User: What surface does this nanobody cover on its target, a response regulator transcription factor from a Calditrichota bacterium?

Target: MNVLVLTDEKMLFGEVKDMMQLYKPFDMRVYGNHLDLLDSFSTLHPEMIILDIDMVNEQVFKLINVLKSLQKSLNILLIGSTDKISLISNAFAAGVNAYLVKPLSADNVCDFLVASLKLQKNNPSTL

Starting nanobody: QVQLQESGGGLVQAGGSLRLSCAASGSGDRSYRSGWYRQAPGKQRELLASISGGGITFYADSVKDRFTISRDNAKNTVYLQINSLKPEDTAVYYCNSTRFSRRPYLYAYWGQGTQVTVSS

This is the structural model for those sequences.
Amino acid sequence: MNVLVLTDEKMLFGEVKDMMQLYKPFDMRVYGNHLDLLDSFSTLHPEMIILDIDMVNEQVFKLINVLKSLQKSLNILLIGSTDKISLISNAFAAGVNAYLVKPLSADNVCDFLVASLKLQKNNPSTL
Amino acid sequence: QVQLQESGGGLVQAGGSLRLSCAASGSGDRSYRSGWYRQAPGKQRELLASISGGGITFYADSVKDRFTISRDNAKNTVYLQINSLKPEDTAVYYCNSTRFSRRPYLYAYWGQGTQVTVSS
């Protein structure tokens, strides 16, 4: 399971990465800019992309359209505040699967990931 | 869990009017925001109007003088009044409802659409 994240919420997603160690194989990569995310997308073919809309605002739709054209069945999650009505409505029209409204806890993000990707905890008694 | 049903579409002559309805049924929280969209053959789905739970409206520039969105909370219904219809308004009209399943999880639910056909 590969998940790519575009956000400046370093502490939040650091906690998410730590909590997700219970669900191997799982890999999450956090990017501070969309160009680095796009470079990794071409090689990793992730199951999910998480985009922080507060970082990219209206540019997010161009990014969503590119990602969806490259991988039609891609799960896209947006996170962010709700300061522009058209951004949320247009995101869902562009095929975004869900929107998580800040402020977020690591539990909120982990619960979504586990449910959406149908992950199971590693069994520590299995050696 | 939430089902949306559009109605009020049909065949109308240019210059006419229709009132589209979007009735919500099923269990769940009230709508955070409801919207009306249209899609003509070979075109992308277009946002026309939306209304928040608090009654704040948005209109696309292409329709702001002719279309009016409103809501009846008692009926769980969102309306789109479409006036001065033109042949280029011919499309399938969709409603959506953006809702929290629980905070902070926001999802969109879509109706199946209603056809509006405007003859010249």

Model: It covers a largely hydrophobic patch: the target's strand from Ala98 to Val101 and the neighbouring helices bearing Phe92 and Phe112. CDR3 pairs with that strand through backbone hydrogen bonds. Numbering is sequential along each chain, not by an antibody scheme. All structures and outcomes here are computed rather than measured. Each trial is compared with the baseline, the best design so far.

User: Binder Tyr105 touches target Leu100, Asn108 and Phe112 and hydrogen-bonds to Asn108's backbone. Could Y105H weaken the interaction?

Model: Yes, it is predicted to. The variant has no reliable pose, but histidine may be too polar for this patch.

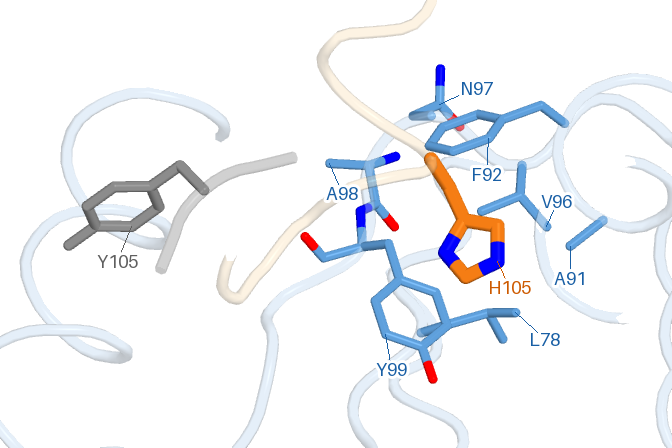
Y105H overlaid on the earlier pose near target Phe92 and Tyr99, with the old side chain gray, the new orange and target residues blue. The close-ups each come from a single predicted structure, whose polar contacts are dashed; the text follows the consensus of the predictions, so the two can differ.

User: Binder Leu106 touches target Tyr99 and Val101, while Tyr107 meets target Ala98 and Phe112. Does L106K with Y107N improve or worsen binding?

Model: It worsens predicted binding, and the new contacts are uncertain. Charged and polar groups probably suit this surface poorly, though either mutation could be responsible.

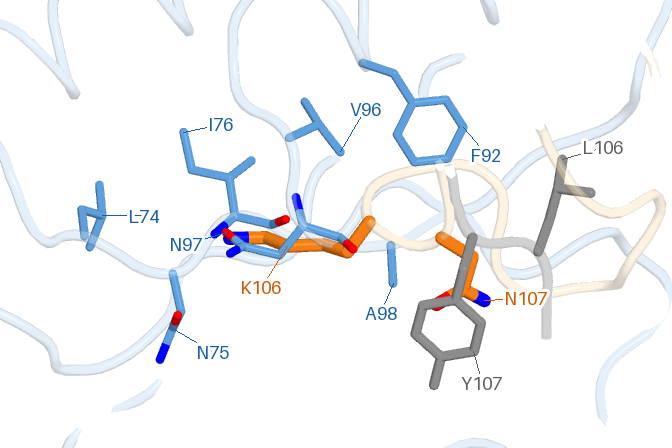
L106K and Y107N overlaid on the earlier pose, near target Phe92 and Ala98.

User: Would Y105P, replacing the tyrosine against target Leu100 and Phe112, improve our hit?

Model: No, it is a predicted setback, with no dependable pose. Proline restricts the backbone and might distort the stretch pairing with the target's strand.

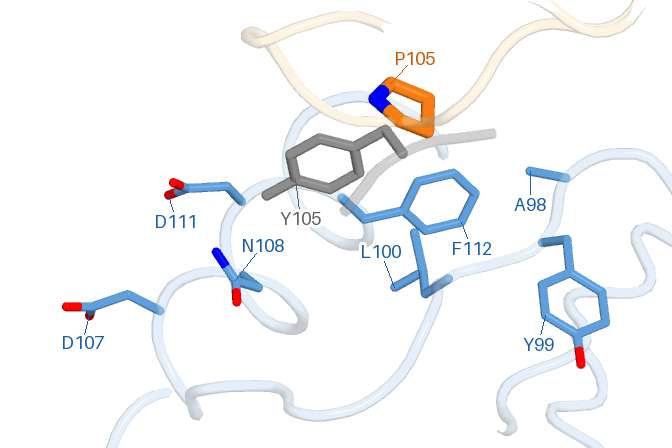
Y105P overlaid on the earlier pose, near target Leu100, Asn108 and Phe112.

User: Binder Ser34, in CDR1, has no stable target contact. Would weaker binding be expected with S34N?

Model: No, better binding is predicted, and S34N joins the baseline. Asn34 makes no lasting contact either, but the binder's framework gains some: Gln44 hydrogen-bonds to target Asn65, Arg45 meets target Ala93, and Trp110 meets target Phe92. The effect may be indirect, through how the nanobody sits.

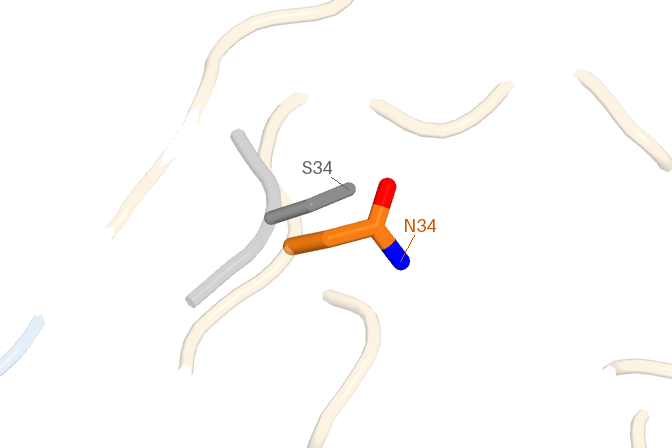
S34N, with no target residue close enough to draw.

User: Binder Tyr32 grazes target Thr82 and Ile85, and Tyr105 retains its original contacts. Could Y32L with Y105F weaken the interaction?

Model: Yes, weaker binding is predicted. Phenylalanine lacks tyrosine's hydroxyl and leucine lacks its ring, but with two mutations and an uncertain pose, the cause is unresolved.

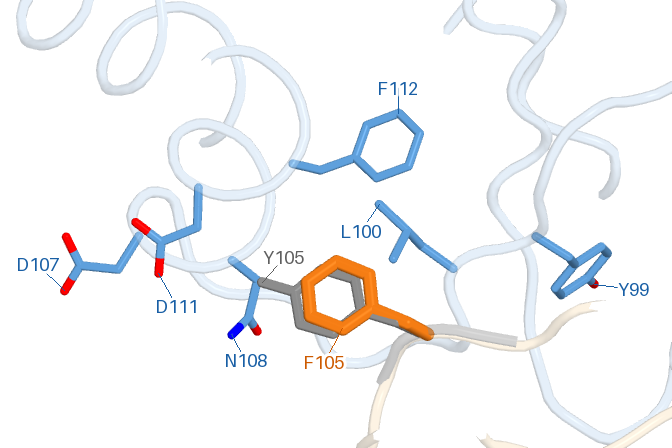
Y105F beside target Leu100, Asn108 and Phe112.

User: Binder Leu106 now rests on target Phe92 and Tyr99, and Tyr107 on target Ala98 and Phe112. Does L106S with Y107R improve or worsen binding?

Model: It greatly worsens predicted binding, leaving no trustworthy pose. Making this pair polar again probably sacrifices hydrophobic packing.

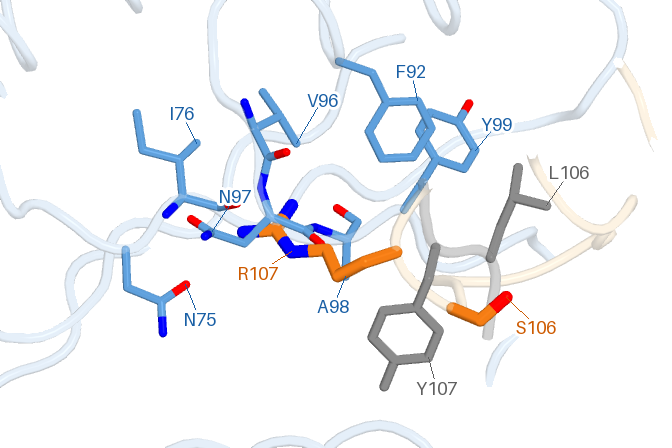
L106S and Y107R overlaid on the earlier pose, near target Phe92, Ala98 and Tyr99.

User: Binder Gly54, in CDR2, has no stable contact, while Tyr105 still bonds to target Asn108. Would G54D with Y105V improve our hit?

Model: Yes, it is a predicted improvement, and both carry forward. Val105 touches target Leu100 and Phe112, while Asp54 finds no steady partner. The hydrogen bonds to target Asn108 and Asn65 disappear. Valine's preference for extended backbones may help, but this trial cannot separate the mutations.

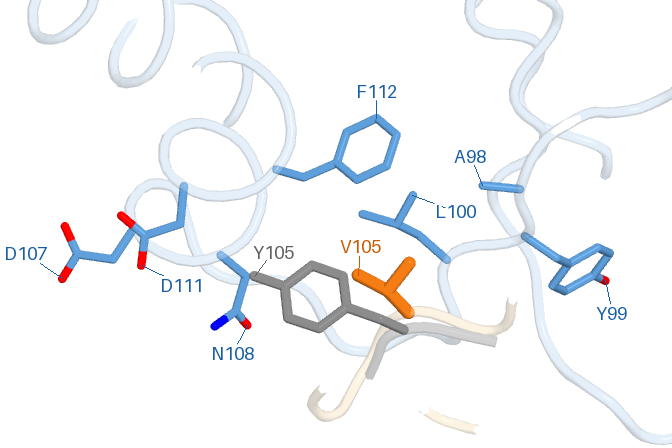
Y105V beside target Leu100, Asn108 and Phe112.

User: Binder Ala108 sits against target Phe92. Is weaker binding predicted with A108L?

Model: Yes, much weaker binding is predicted. Leucine cannot be placed reliably, and it may be too large for a space that fits a methyl group.

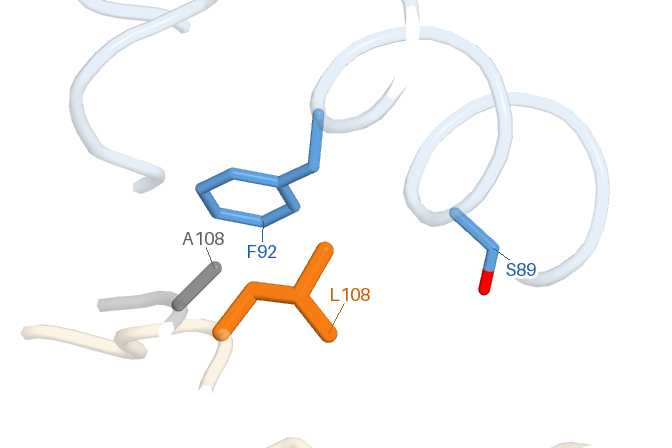
A108L beside target Ser89 and Phe92.

User: Binder Leu106 touches target Tyr99 and Val101, pairing backbones with Tyr99. Could L106I weaken the interaction?

Model: Unlikely; it is expected to strengthen it, and enters the baseline. Ile106 keeps those contacts and adds target Phe92, perhaps because branching near the backbone suits strand pairing. Elsewhere, binder Phe100 shifts from target Val101 to Thr82, binder Arg103 reaches target Asp111, and binder Pro104 loses some packing.

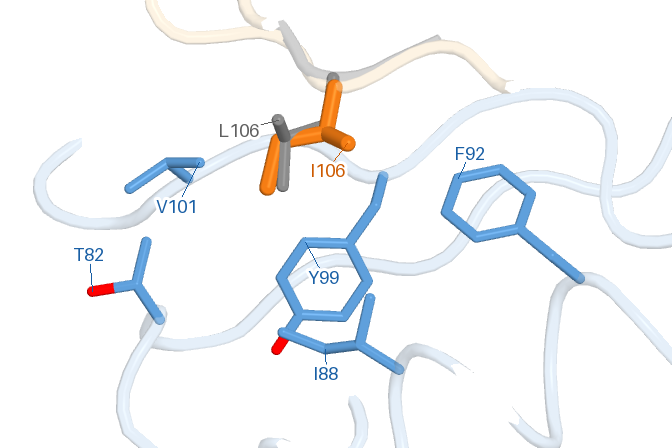
L106I among target Phe92, Tyr99 and Val101.

User: Binder Thr98 touches target Phe92, while Pro104 touches target Asn108 and pairs backbones with target Val101. Does T98L with P104G improve or worsen binding?

Model: It greatly improves predicted binding, so both are kept. Leu98 lies against target Phe92, and Gly104 retains only the backbone bond. Binder Tyr37 loses its hydrogen bond to target Ser89. Leucine may cover the aromatic ring better, or glycine may relax the loop; their shares are unknown.

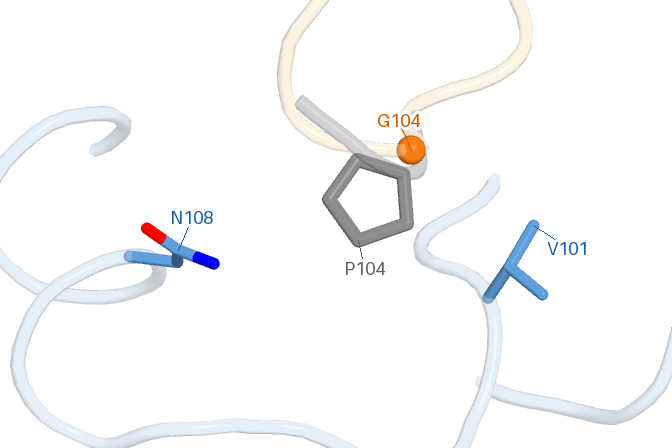
P104G beside target Val101 and Asn108.

User: Binder Tyr32 now touches target Thr82 and Ile88 and hydrogen-bonds to Thr82's backbone. Would Y32F improve our hit?

Model: No, it is predicted to be a lateral change, so tyrosine stays. Phe32 keeps the packing without the hydrogen bond, suggesting that the hydroxyl adds little.

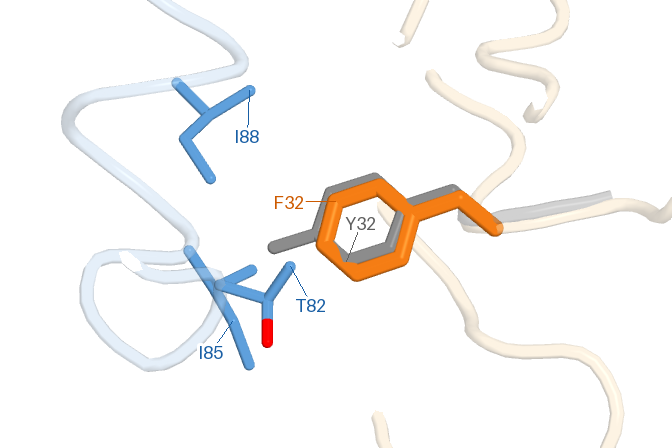
Y32F beside target Thr82, Ile85 and Ile88.

User: Binder Leu98 leans on target Phe92. Would weaker binding be expected with L98V?

Model: Yes, far weaker binding is predicted. Valine still touches Phe92, but binder Tyr32 loses its bond to target Thr82 and its contact with Ile88, and binder Arg45 leaves target Ala93. Leucine's longer reach probably helps seat the surrounding interface.

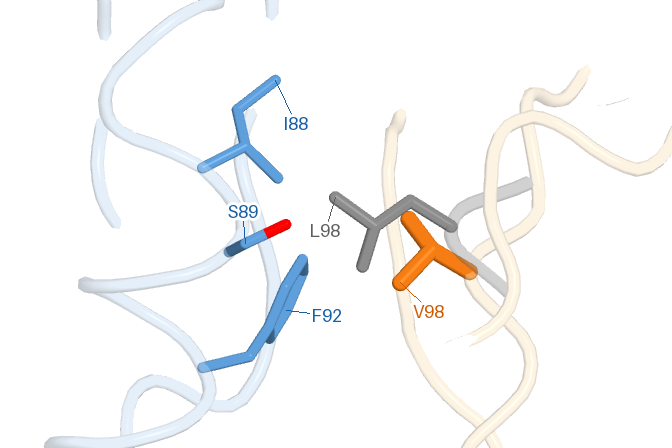
L98V beside target Ile88, Ser89 and Phe92.

User: Binder Gly104 offers only its backbone bond to target Val101, and Tyr107 now just brushes target Phe92 and Asn97. Could G104F with Y107V weaken the interaction?

Model: Unlikely; modelled binding strengthens, and both join the baseline. Phe104 keeps the bond and nestles against target Leu104, Asn108 and Phe112, while Val107 makes only glancing contact. Binder Arg102 gains target Phe112, and binder Phe100 leaves target Thr82. The new ring plausibly fills a hydrophobic hollow, though its effect is not isolated.

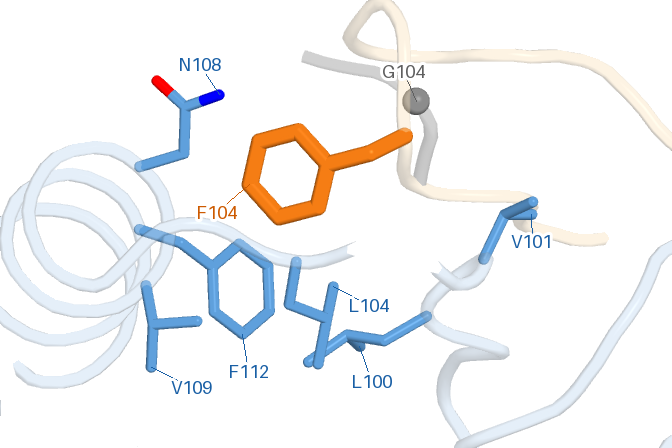
G104F among target Val101, Leu104, Asn108 and Phe112.

User: Binder Tyr32 contacts target Thr82 and Ile88, and Val107 skims target Phe92, Asn97 and Ala98. Does Y32W with V107L improve or worsen binding?

Model: Neither; the prediction is neutral, and the baseline stands. Trp32 adds target Ile85 but loses the hydrogen bond, while Leu107 settles against target Ala98. The extra packing brings no evident net benefit.

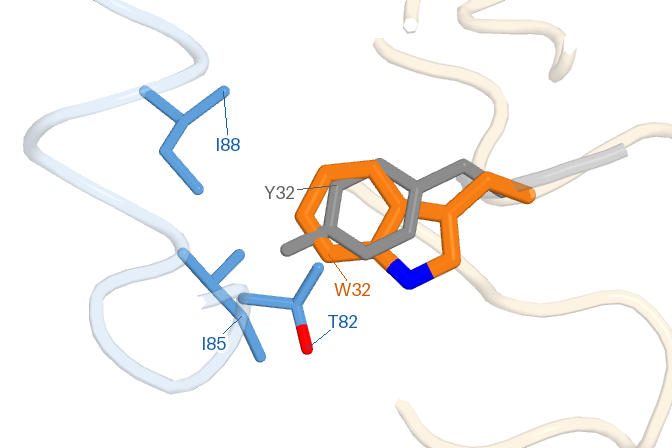
Y32W beside target Thr82, Ile85 and Ile88.

User: Binder Phe58, in CDR2, covers target Ile85 and Ser86, and Arg102 touches target Phe112. Would F58M with R102I improve our hit?

Model: No, computed binding is about the same, so neither is kept. Met58 preserves both contacts, and Ile102 has no steady partner. Methionine seems an adequate hydrophobic substitute, and the arginine contact may be dispensable.

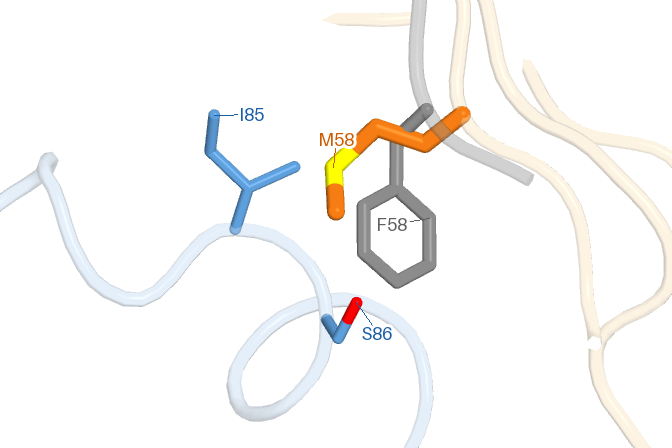
F58M beside target Ile85 and Ser86.

User: Binder Phe104 lies against target Leu104, Asn108 and Phe112, and binder Ala108 against target Phe92. Is weaker binding expected from F104P with A108G?

Model: Yes, much weaker binding is predicted. Pro104 keeps the backbone bond and target Asn108 but loses Leu104 and Phe112, while Gly108 hardly reaches target Phe92. New framework contacts with target Ser89 and Asn90 apparently cannot compensate. Lost hydrophobic packing at either position could explain the drop.

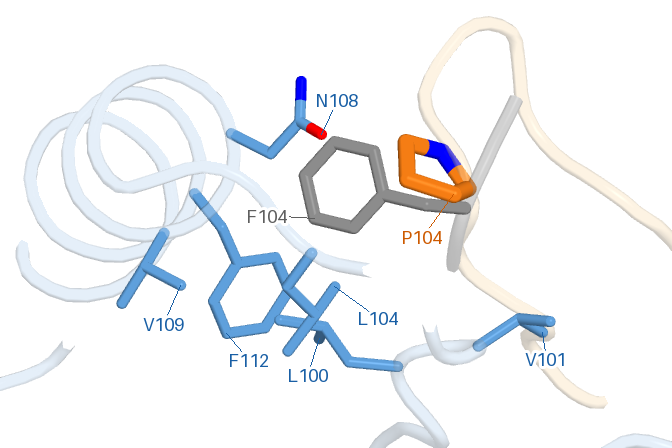
F104P among target Val101, Leu104, Asn108 and Phe112.

User: Which design comes out best overall?

Model: The design from trial 13, which differs from the start by S34N, G54D, T98L, P104F, Y105V, L106I and Y107V. It is predicted to bind far better than the start, with a confidently modelled interface.

Final nanobody: QVQLQESGGGLVQAGGSLRLSCAASGSGDRSYRNGWYRQAPGKQRELLASISGDGITFYADSVKDRFTISRDNAKNTVYLQINSLKPEDTAVYYCNSLRFSRRFVIVAYWGQGTQVTVSS

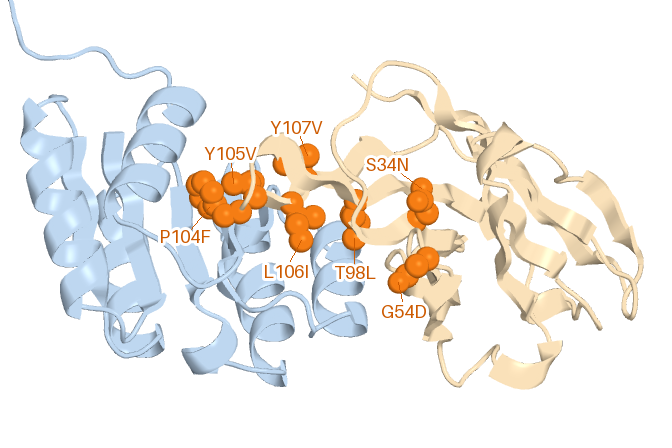
The final complex, with the target pale blue, the binder pale orange and side chains that differ from the start as orange spheres.

User: What does this target want from a binder?

Model: The predictions favor a CDR3 that pairs its backbone with target Tyr99 and Val101 and covers the nearby helices with well-fitted hydrophobic side chains. Around target Phe92, that means the binder's longer Leu98, branched Ile106 and small Ala108. Around target Phe112, it means aromatic Phe104 and compact Val105, though each arrives alongside another mutation.

Binder Asn34 is favored despite having no steady contact. The binder's periphery looks more tolerant, accepting different aromatics at 32, phenylalanine or methionine at 58, and valine or leucine at 107.

The predictions argue against histidine or proline at binder position 105, polar or charged pairs at 106 and 107, valine at 98, leucine at 108, and trimming 104 and 108 together.